Mutational analysis of a minibinder against a SUKH-3 domain containing protein

The target was a SUKH-3 domain containing protein from Streptomycetaceae.

Target sequence: MKSPPPQEKLDEWLRANGWYPGRENADEAGRLIAIRVNNSKDQGFPLRPWDEVFRFVSSFVGLEFPVPLAPERKFRADPTFGYDGDAELIVELAENLGQRLFPVGWETSENGIVLLDETGRYFYLHHTGAYFLGKNESQALSSLMTGDQEDAEDYYA

Starting binder sequence: MPRRFGERSLRHLPIEEQVERLREAIAAGDNSVRVRVFADHLADELERAGLDPEAVEEFRRFLRQ

Predicted starting complex, target first:
């Protein structure tokens, strides 16, 4: 009947890395998001954030979340990590999904971009393809913790 | 929208097959941002693993164009 639910392990992971309910840093989140907005404009593919982007980054910014079984892979809620040409790829994925996307984080070592869409779904852009992480924050963080993911094509509009 | 190069996940493929897929794209004249990003990251992965130095140099040469 009872086993450790995925939520309990997720909560332990978050707290072990400095997160707590109600955590926020609105000023830092706003600063980083503005940098990424300007960067996307400079690339020629402007991206525009919305309230949930701000809330997610504000909650997690400044922390680092190592994947337990592969700790060189670390999630950071920093929208400014990326690479040349990534805004074009993000817009292409957004067009396929029929939803706006905005970067909300980065996975070190793998160099993947974590993205949030307008319906609250999370995606992951990697050089090998685009992937789905979860339909909400908890599922997405669980996917980042375990390294599980599925192909984003199954969610194209 | 047409399917993009590597739209289905390639992550589960053996790295040797990822190398061959990238070679095919380059040989077909694909110089898109997606192919260049793949070349850059795969070359780094190969070098870090100590694998296929010929492919690493090939991809880095491609990127210098």
């Amino acid at each position: 009947m009872k086993s450790p639910p995925p939520q309990e392990k997720l909560d332990e992971w978050l707290r072990a890395n400095g997160w707590y309910p109600g955590r926020e840093n609105a000023d830092e989140a706003g600063r980083l998001i503005a940098i990424r907005v300007n960067n996307s404009k400079d690339q020629g593919f402007p991206l525009r954030p919305w309230d949930e982007v701000f809330r997610f980054v504000s909650s997690f910014v400044g922390l680092e979340f190592p994947v337990p079984l592969a700790p060189e892979r670390k999630f950071r809620a920093d929208p400014t990590f990326g690479y040349d040409g990534d805004a074009e790829l993000i817009v292409e994925l957004a067009e396929n999904l029929g939803q706006r996307l905005f970067p909300v984080g980065w996975e070190t070592s793998e160099n993947g971009i974590v993205l949030l869409d307008e319906t609250g779904r999370y995606f992951y852009l990697h050089h090998t393809g685009a992937y789905f992480l979860g339909k909400n924050e908890s599922q997405a963080l669980s996917s980042l913790m375990t390294g599980d993911q599925e192909d984003a094509e199954d969610y194209y509009a | 929208m047409p399917r993009r190069f590597g739209e289905r996940s390639l992550r589960h493929l053996p790295i040797e097959e990822q190398v061959e897929r990238l070679r095919e794209a380059i040989a077909a004249g694909d110089n898109s941002v997606r192919v260049r990003v793949f070349a850059d990251h795969l070359a780094d992965e190969l070098e870090r693993a100590g694998l296929d130095p010929e492919a690493v140099e090939e991809f880095r040469r491609f990127l210098r164009q």

All structures and binding outcomes reported here were predicted computationally, and none was measured.

The predicted outcome for the binder mutations Arg8→Glu/Arg34→Gln/Leu42→Ala, relative to the starting design, was a large loss. Arg8, in a binder loop, had formed salt bridges with target Asp151, Glu153 and Asp154. In the second helix, Arg34 had rested against target Leu89 and Leu42 had grazed target His127. The variant could not be placed reliably on the target. Repulsion between Glu8 and the acidic patch was plausible, but the three mutations were not separated.

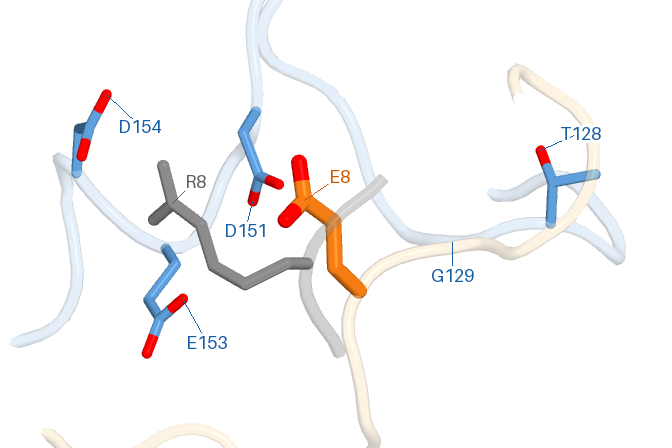
Arg8→Glu laid onto the earlier design's pose near target Asp151, Glu153 and Asp154, with the old side chain in gray, the new one in orange and target residues in blue. Throughout, dashed lines are the polar contacts of just the one model drawn; the text goes by what most predictions agree on, which may be fewer bonds.

According to the prediction, Arg8→Gln made the binder no better or worse at holding the target. Glutamine gave up the salt bridges and only brushed target Thr128 and Glu153. These exposed charge pairs therefore seemed to contribute little, and the starting design remained the running best.

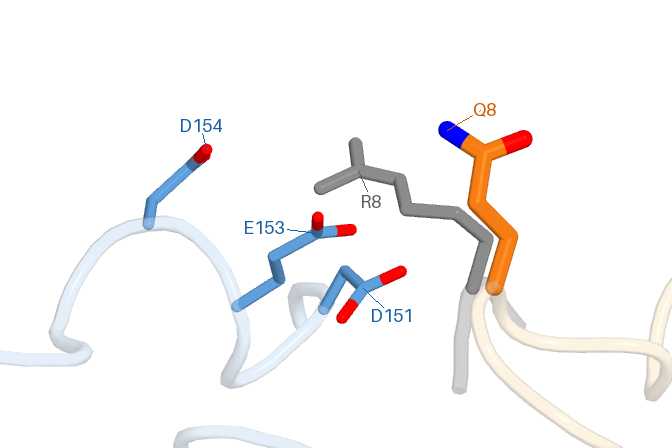
Arg8→Gln with target Asp151, Glu153 and Asp154.

With Phe38→Leu, the binder was expected to bind less strongly. Phe38, in the second helix, had lain against target His127, and the leucine variant had no dependable binding position. A flat aromatic ring probably covered the histidine better than a smaller, branched side chain could.

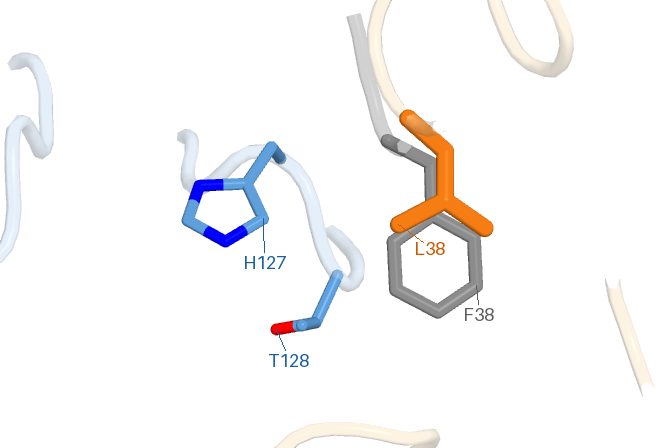
Phe38→Leu with target His127 and Thr128.

For His41→Phe, the computed outcome against the running best was a gain. His41, a turn further along the same helix, had contacted target Tyr83 and His127 and made a hydrogen bond to the latter. Phenylalanine gave up that bond, kept against both rings and also reached target Asn111. Nonpolar ring contact appeared to be worth more here than the hydrogen bond, and the variant became the running best.

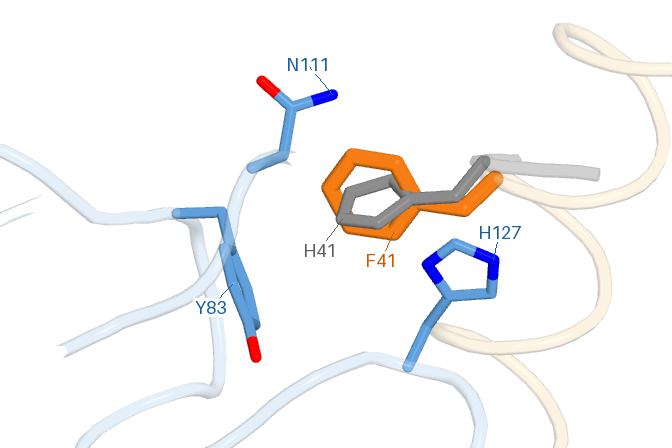
His41→Phe with target Tyr83, Asn111 and His127.

The prediction for Gln18→Lys left the binder's hold on the target about the same. Either side chain at this first-helix position made only slight contact with target Thr128. Binder Ser9 exchanged its hydrogen bonding with target Asp151 for a bond to target Tyr131, with no evident net benefit. The mutation was not kept at this stage.

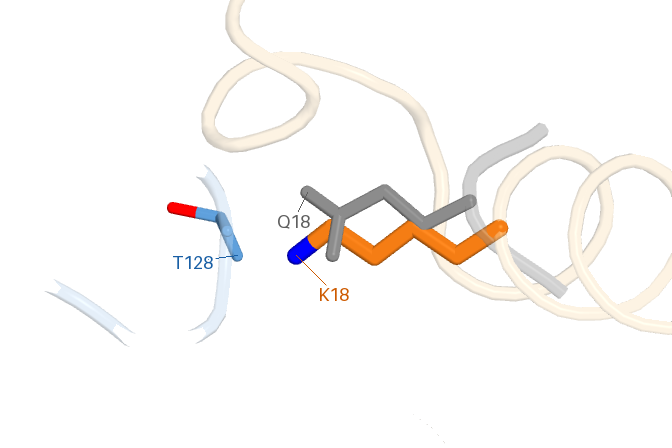
Gln18→Lys with target Thr128.

A binder carrying Pro2→Arg/Glu7→Ser/Asn31→Asp was predicted to bind more strongly. Loop positions 2 and 31 had no lasting target contact before or after. Glu7 had skimmed target Glu153 and Tyr156, whereas Ser7 skimmed only Glu153. Removing a negative charge beside an acidic patch may have helped, but the contacts did not single out a cause. All three mutations were carried forward.

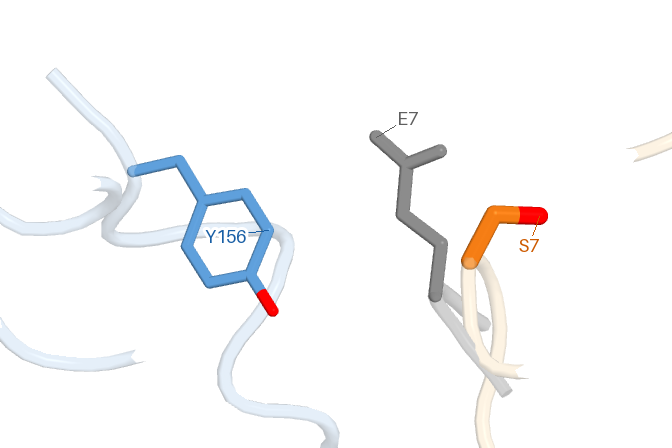
Glu7→Ser with target Tyr156.

Compared with the running best, Leu10→Met was computed to be a wash. This loop residue hydrogen-bonded through its backbone to the backbone of target Thr128, an interaction that methionine preserved, as would be expected of a main-chain bond. Leucine was retained.

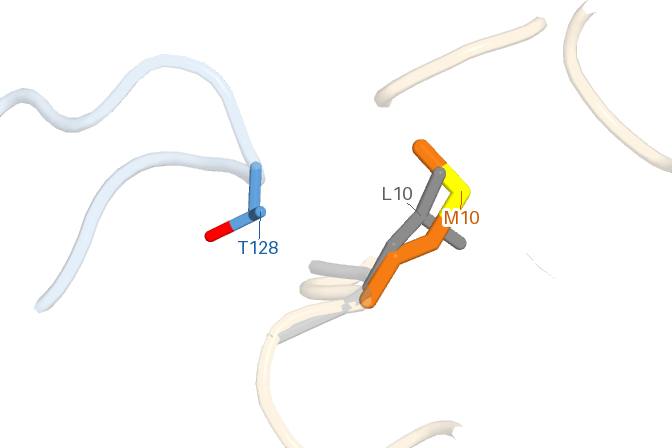
Leu10→Met with target Thr128.

In the prediction, Arg4→Glu/Arg8→Lys/Gln18→Glu made the binder far worse at holding the target. The original residues had made only glancing contacts in the running best: Arg4 with target Glu92, Arg8 with target Thr128, Asp151 and Glu153, and Gln18 with target Thr128. No reliable complex emerged for the variant. Added negative charge facing an acidic surface was a possible cause, although no single mutation could be blamed.

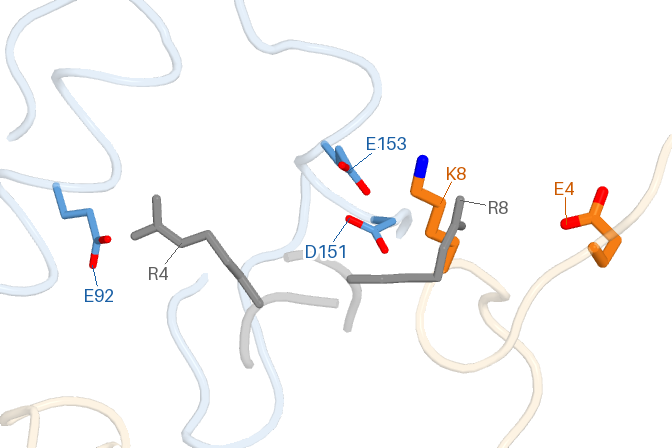
Arg8→Lys and Arg4→Glu laid onto the earlier design's pose, with target Glu92, Asp151 and Glu153.

With Gln18→Lys/Leu42→Phe, modelled binding was stronger. Lys18 lost the faint contact with target Thr128, while Phe42 reached the edge of target His127, which Leu42 had no longer steadily touched. Binder Ser9 again switched from target Asp151 to Tyr131, Leu10 settled against target Thr128, and Arg11 was no longer close to the like charge of target Arg73. The earlier neutral result for Gln18→Lys hinted at a role for Phe42, but that mutation was never tested alone. The pair entered the running best.

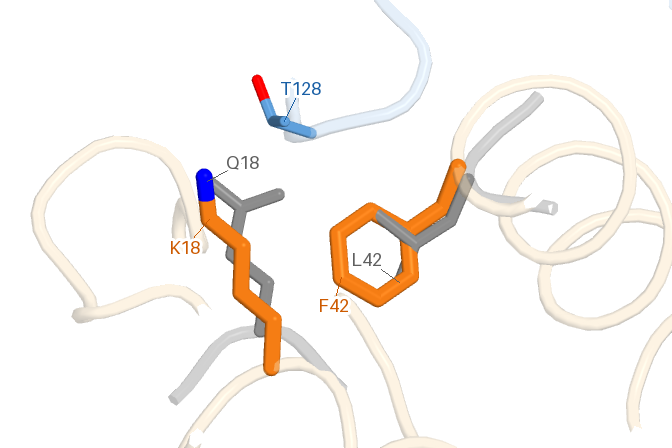
Leu42→Phe and Gln18→Lys with target Thr128.

The predicted outcome for Asp40→Phe, set against the running best, was a gain. Neither residue at this second-helix position touched the target consistently, so contacts did not explain the result. Removing a negative charge or stabilizing the helix might have helped indirectly. The mutation was carried forward.

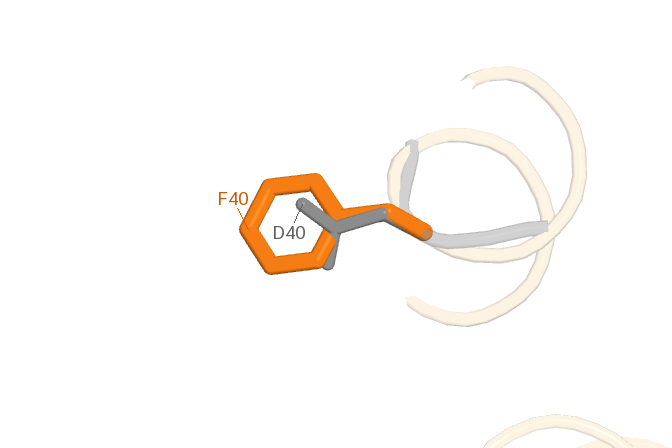
Asp40→Phe, with no target residue close enough to be drawn.

According to the prediction, Arg34→Glu/Phe41→Ile greatly weakened the binder's hold. Arg34 had lain against target Leu89 and formed a salt bridge with target Glu92, while Phe41 had covered target Tyr83, Asn111 and His127. The variant had no well-defined position on the target. Either the charge reversal beside Glu92 or the loss of the ring could have been responsible.

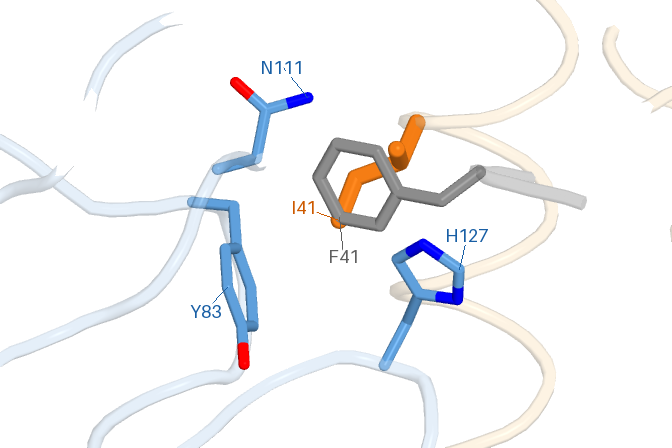
Phe41→Ile with target Tyr83, Asn111 and His127.

After Val37→Asp, the binder was expected to bind much less strongly. Val37, in the second helix, had sat against target Tyr83 and Leu89, and aspartate kept only the Tyr83 contact. Placing a carboxylate on this hydrophobic patch, near target Asp84, probably carried a cost in both desolvation and repulsion.

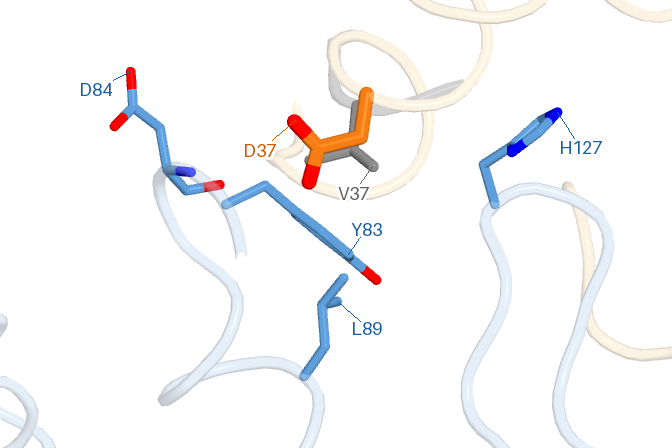
Val37→Asp with target Tyr83, Asp84, Leu89 and His127.

For Val33→Gln/Phe38→Leu/Phe41→Leu, the computed result was a large loss relative to the running best. Val33 had fitted against target Gly85, Glu88 and Leu89, Phe38 against target His127 and Thr128, and Phe41 against target Tyr83, Asn111 and His127. With much of this nonpolar helix face altered, the binding position became uncertain. Phe38→Leu had been unfavorable alone, but the shares of the other mutations were unknown.

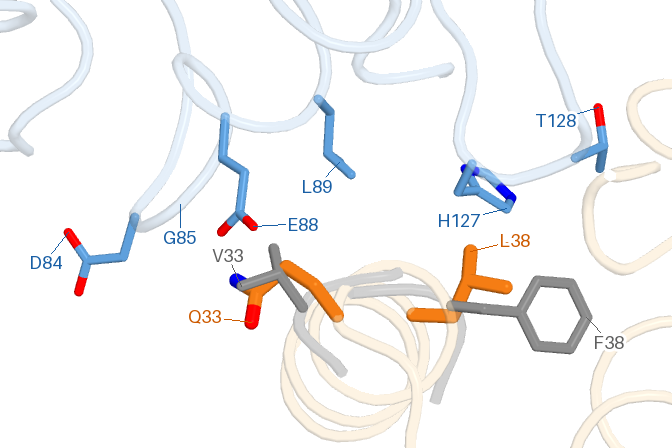
Val33→Gln and Phe38→Leu with target Asp84, Gly85, Glu88, Leu89, His127 and Thr128.

The prediction indicated that Val37→Arg made the binder worse at holding the target. Arginine stayed against target Tyr83 and gained a hydrogen bond to the backbone of target Asn111, but lost target Leu89. Elsewhere, binder Leu10 came away from target Thr128, Phe41 came away from target Tyr83, and Glu45 lost its hydrogen bond to target His127. Since both charges had fared poorly, position 37 seemed to require a compact nonpolar side chain.

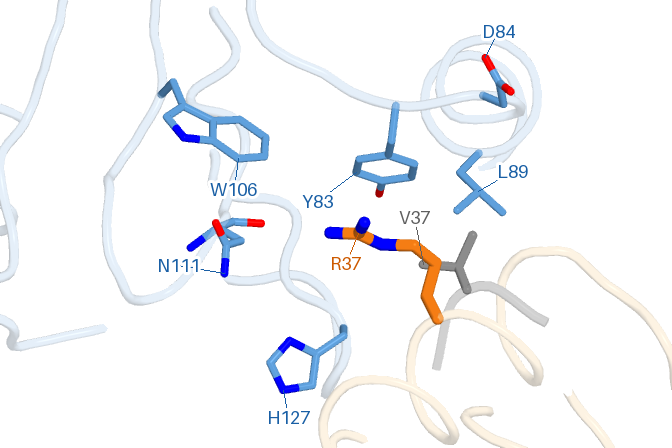
Val37→Arg with target Tyr83, Asp84, Leu89, Asn111 and His127.

A binder with Arg8→Tyr was predicted to bind about as strongly as the running best. Tyrosine replaced the salt bridge and close contact with target Glu153 by light contact with Glu153 and Thr128. As with glutamine, the positive charge appeared dispensable. Arginine was left in place.

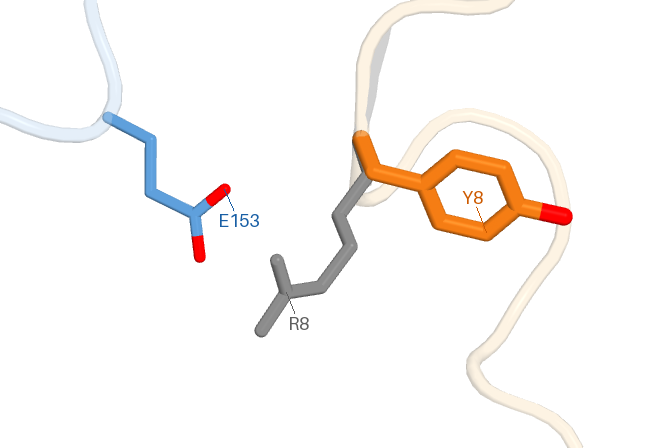
Arg8→Tyr with target Glu153.

The modelled outcome for Arg4→Lys/Val33→Ile/Phe38→Tyr, against the running best, was a large loss. Lys4 formed a salt bridge with target Glu92, which Arg4 had only grazed. Ile33 still met target Gly85, Glu88 and Leu89, and Tyr38 still met target His127 and Thr128, although binder Leu10 no longer lay against Thr128. These modest changes did not explain the size of the loss. The extra methyl or hydroxyl group may have strained a close fit.

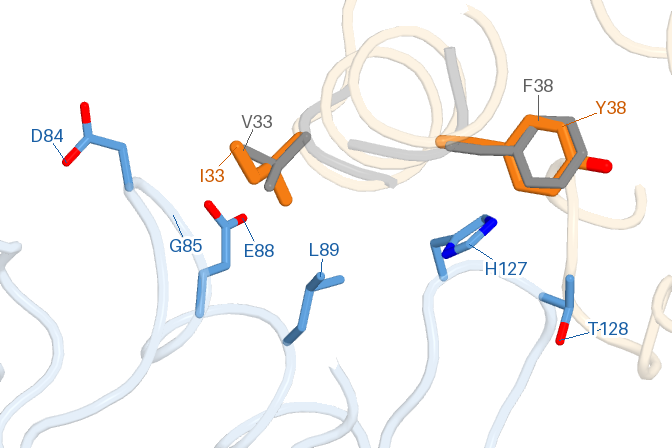
Val33→Ile and Phe38→Tyr with target Asp84, Gly85, Glu88, Leu89, His127 and Thr128.

Phe41→Ala was predicted to leave the binder far worse at holding the target. Alanine kept target His127 but could not reach Tyr83 or Asn111. Binder Val37 also lost target Leu89 and Arg8 fitted less closely against target Glu153, and a new salt bridge from Arg4 to target Glu92 did not compensate. This single mutation supported a central role for the ring at position 41.

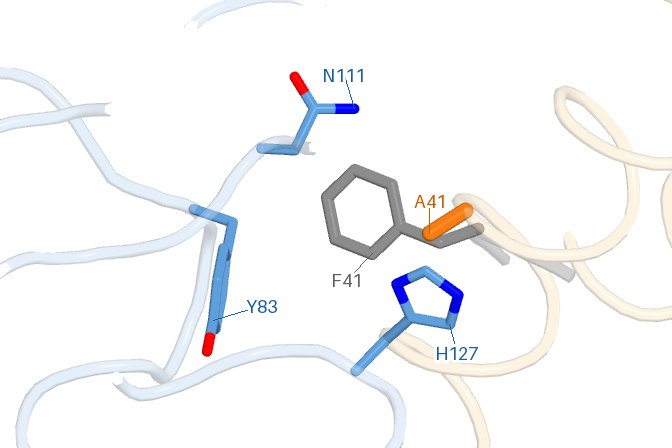
Phe41→Ala with target Tyr83, Asn111 and His127.

With Ser7→Thr/Arg8→Asp/Glu45→Ser, binding was expected to be weaker. Thr7 brushed target Glu153 much as serine had, but no longer touched target Tyr156. Asp8 turned the salt bridge with Glu153 into a pairing of like charges, and Ser45, in the second helix, lost the hydrogen bond to target His127. Because uncharged residues had been tolerated at position 8, repulsion or the lost hydrogen bond seemed a likelier cause than the missing salt bridge.

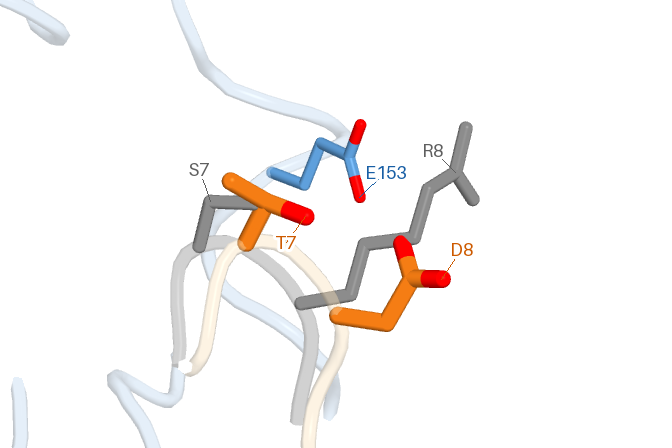
Arg8→Asp and Ser7→Thr with target Glu153.

For Leu10→Val, the computed comparison with the running best showed a loss. Valine retained both the backbone hydrogen bond and the close contact with target Thr128, so the contacts offered no explanation. Given that methionine had been tolerated, a shorter side chain branched near the backbone may have suited the loop less well.

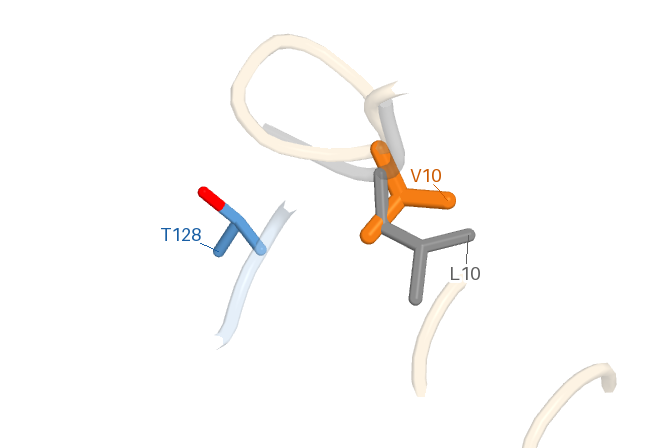
Leu10→Val with target Thr128.

The best design overall carried Pro2→Arg/Glu7→Ser/Gln18→Lys/Asn31→Asp/Asp40→Phe/His41→Phe/Leu42→Phe. It was predicted to bind far better than the starting design, with a confidently modelled interface.

Final binder sequence: MRRRFGSRSLRHLPIEEKVERLREAIAAGDDSVRVRVFAFFFADELERAGLDPEAVEEFRRFLRQ

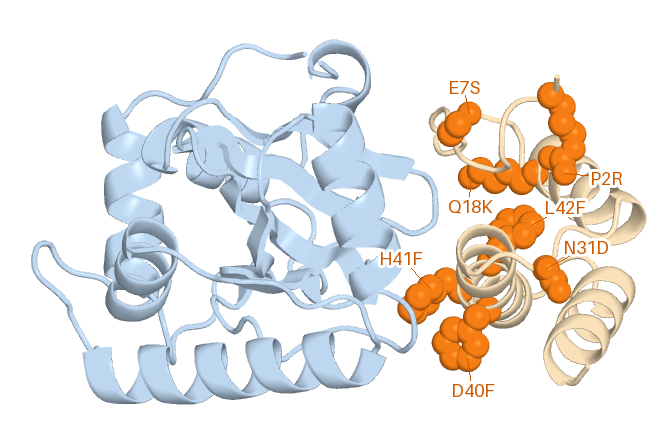
The whole final complex, with the target in pale blue, the binder in pale orange and side chains that differ from the start as orange spheres.

Taken together, the predictions favored a nonpolar face on the binder's second helix: phenylalanine at 41 against target Tyr83, Asn111 and His127, phenylalanine at 38 against target His127 and Thr128, and valine at 37 against target Tyr83 and Leu89. Val33, Arg34 and Glu45 flanked this core, meeting target Leu89, Glu92 and His127 respectively, although none was varied alone. In the binder loop, Ser9 and Arg11, neither of them mutated, engaged target Tyr131, while position 10 bonded to the backbone of target Thr128 and suited leucine or methionine. Position 8 accepted arginine, glutamine or tyrosine, and phenylalanine was preferred to aspartate at 40 without any steady contact. The predictions argued against losing the rings at 38 and 41, placing either charge at 37 or putting valine at 10. Less certainly, since the evidence came from combined mutations, they disfavored enlarging 33 and 38 together and adding acidic residues opposite target Glu92 or the patch around Glu153.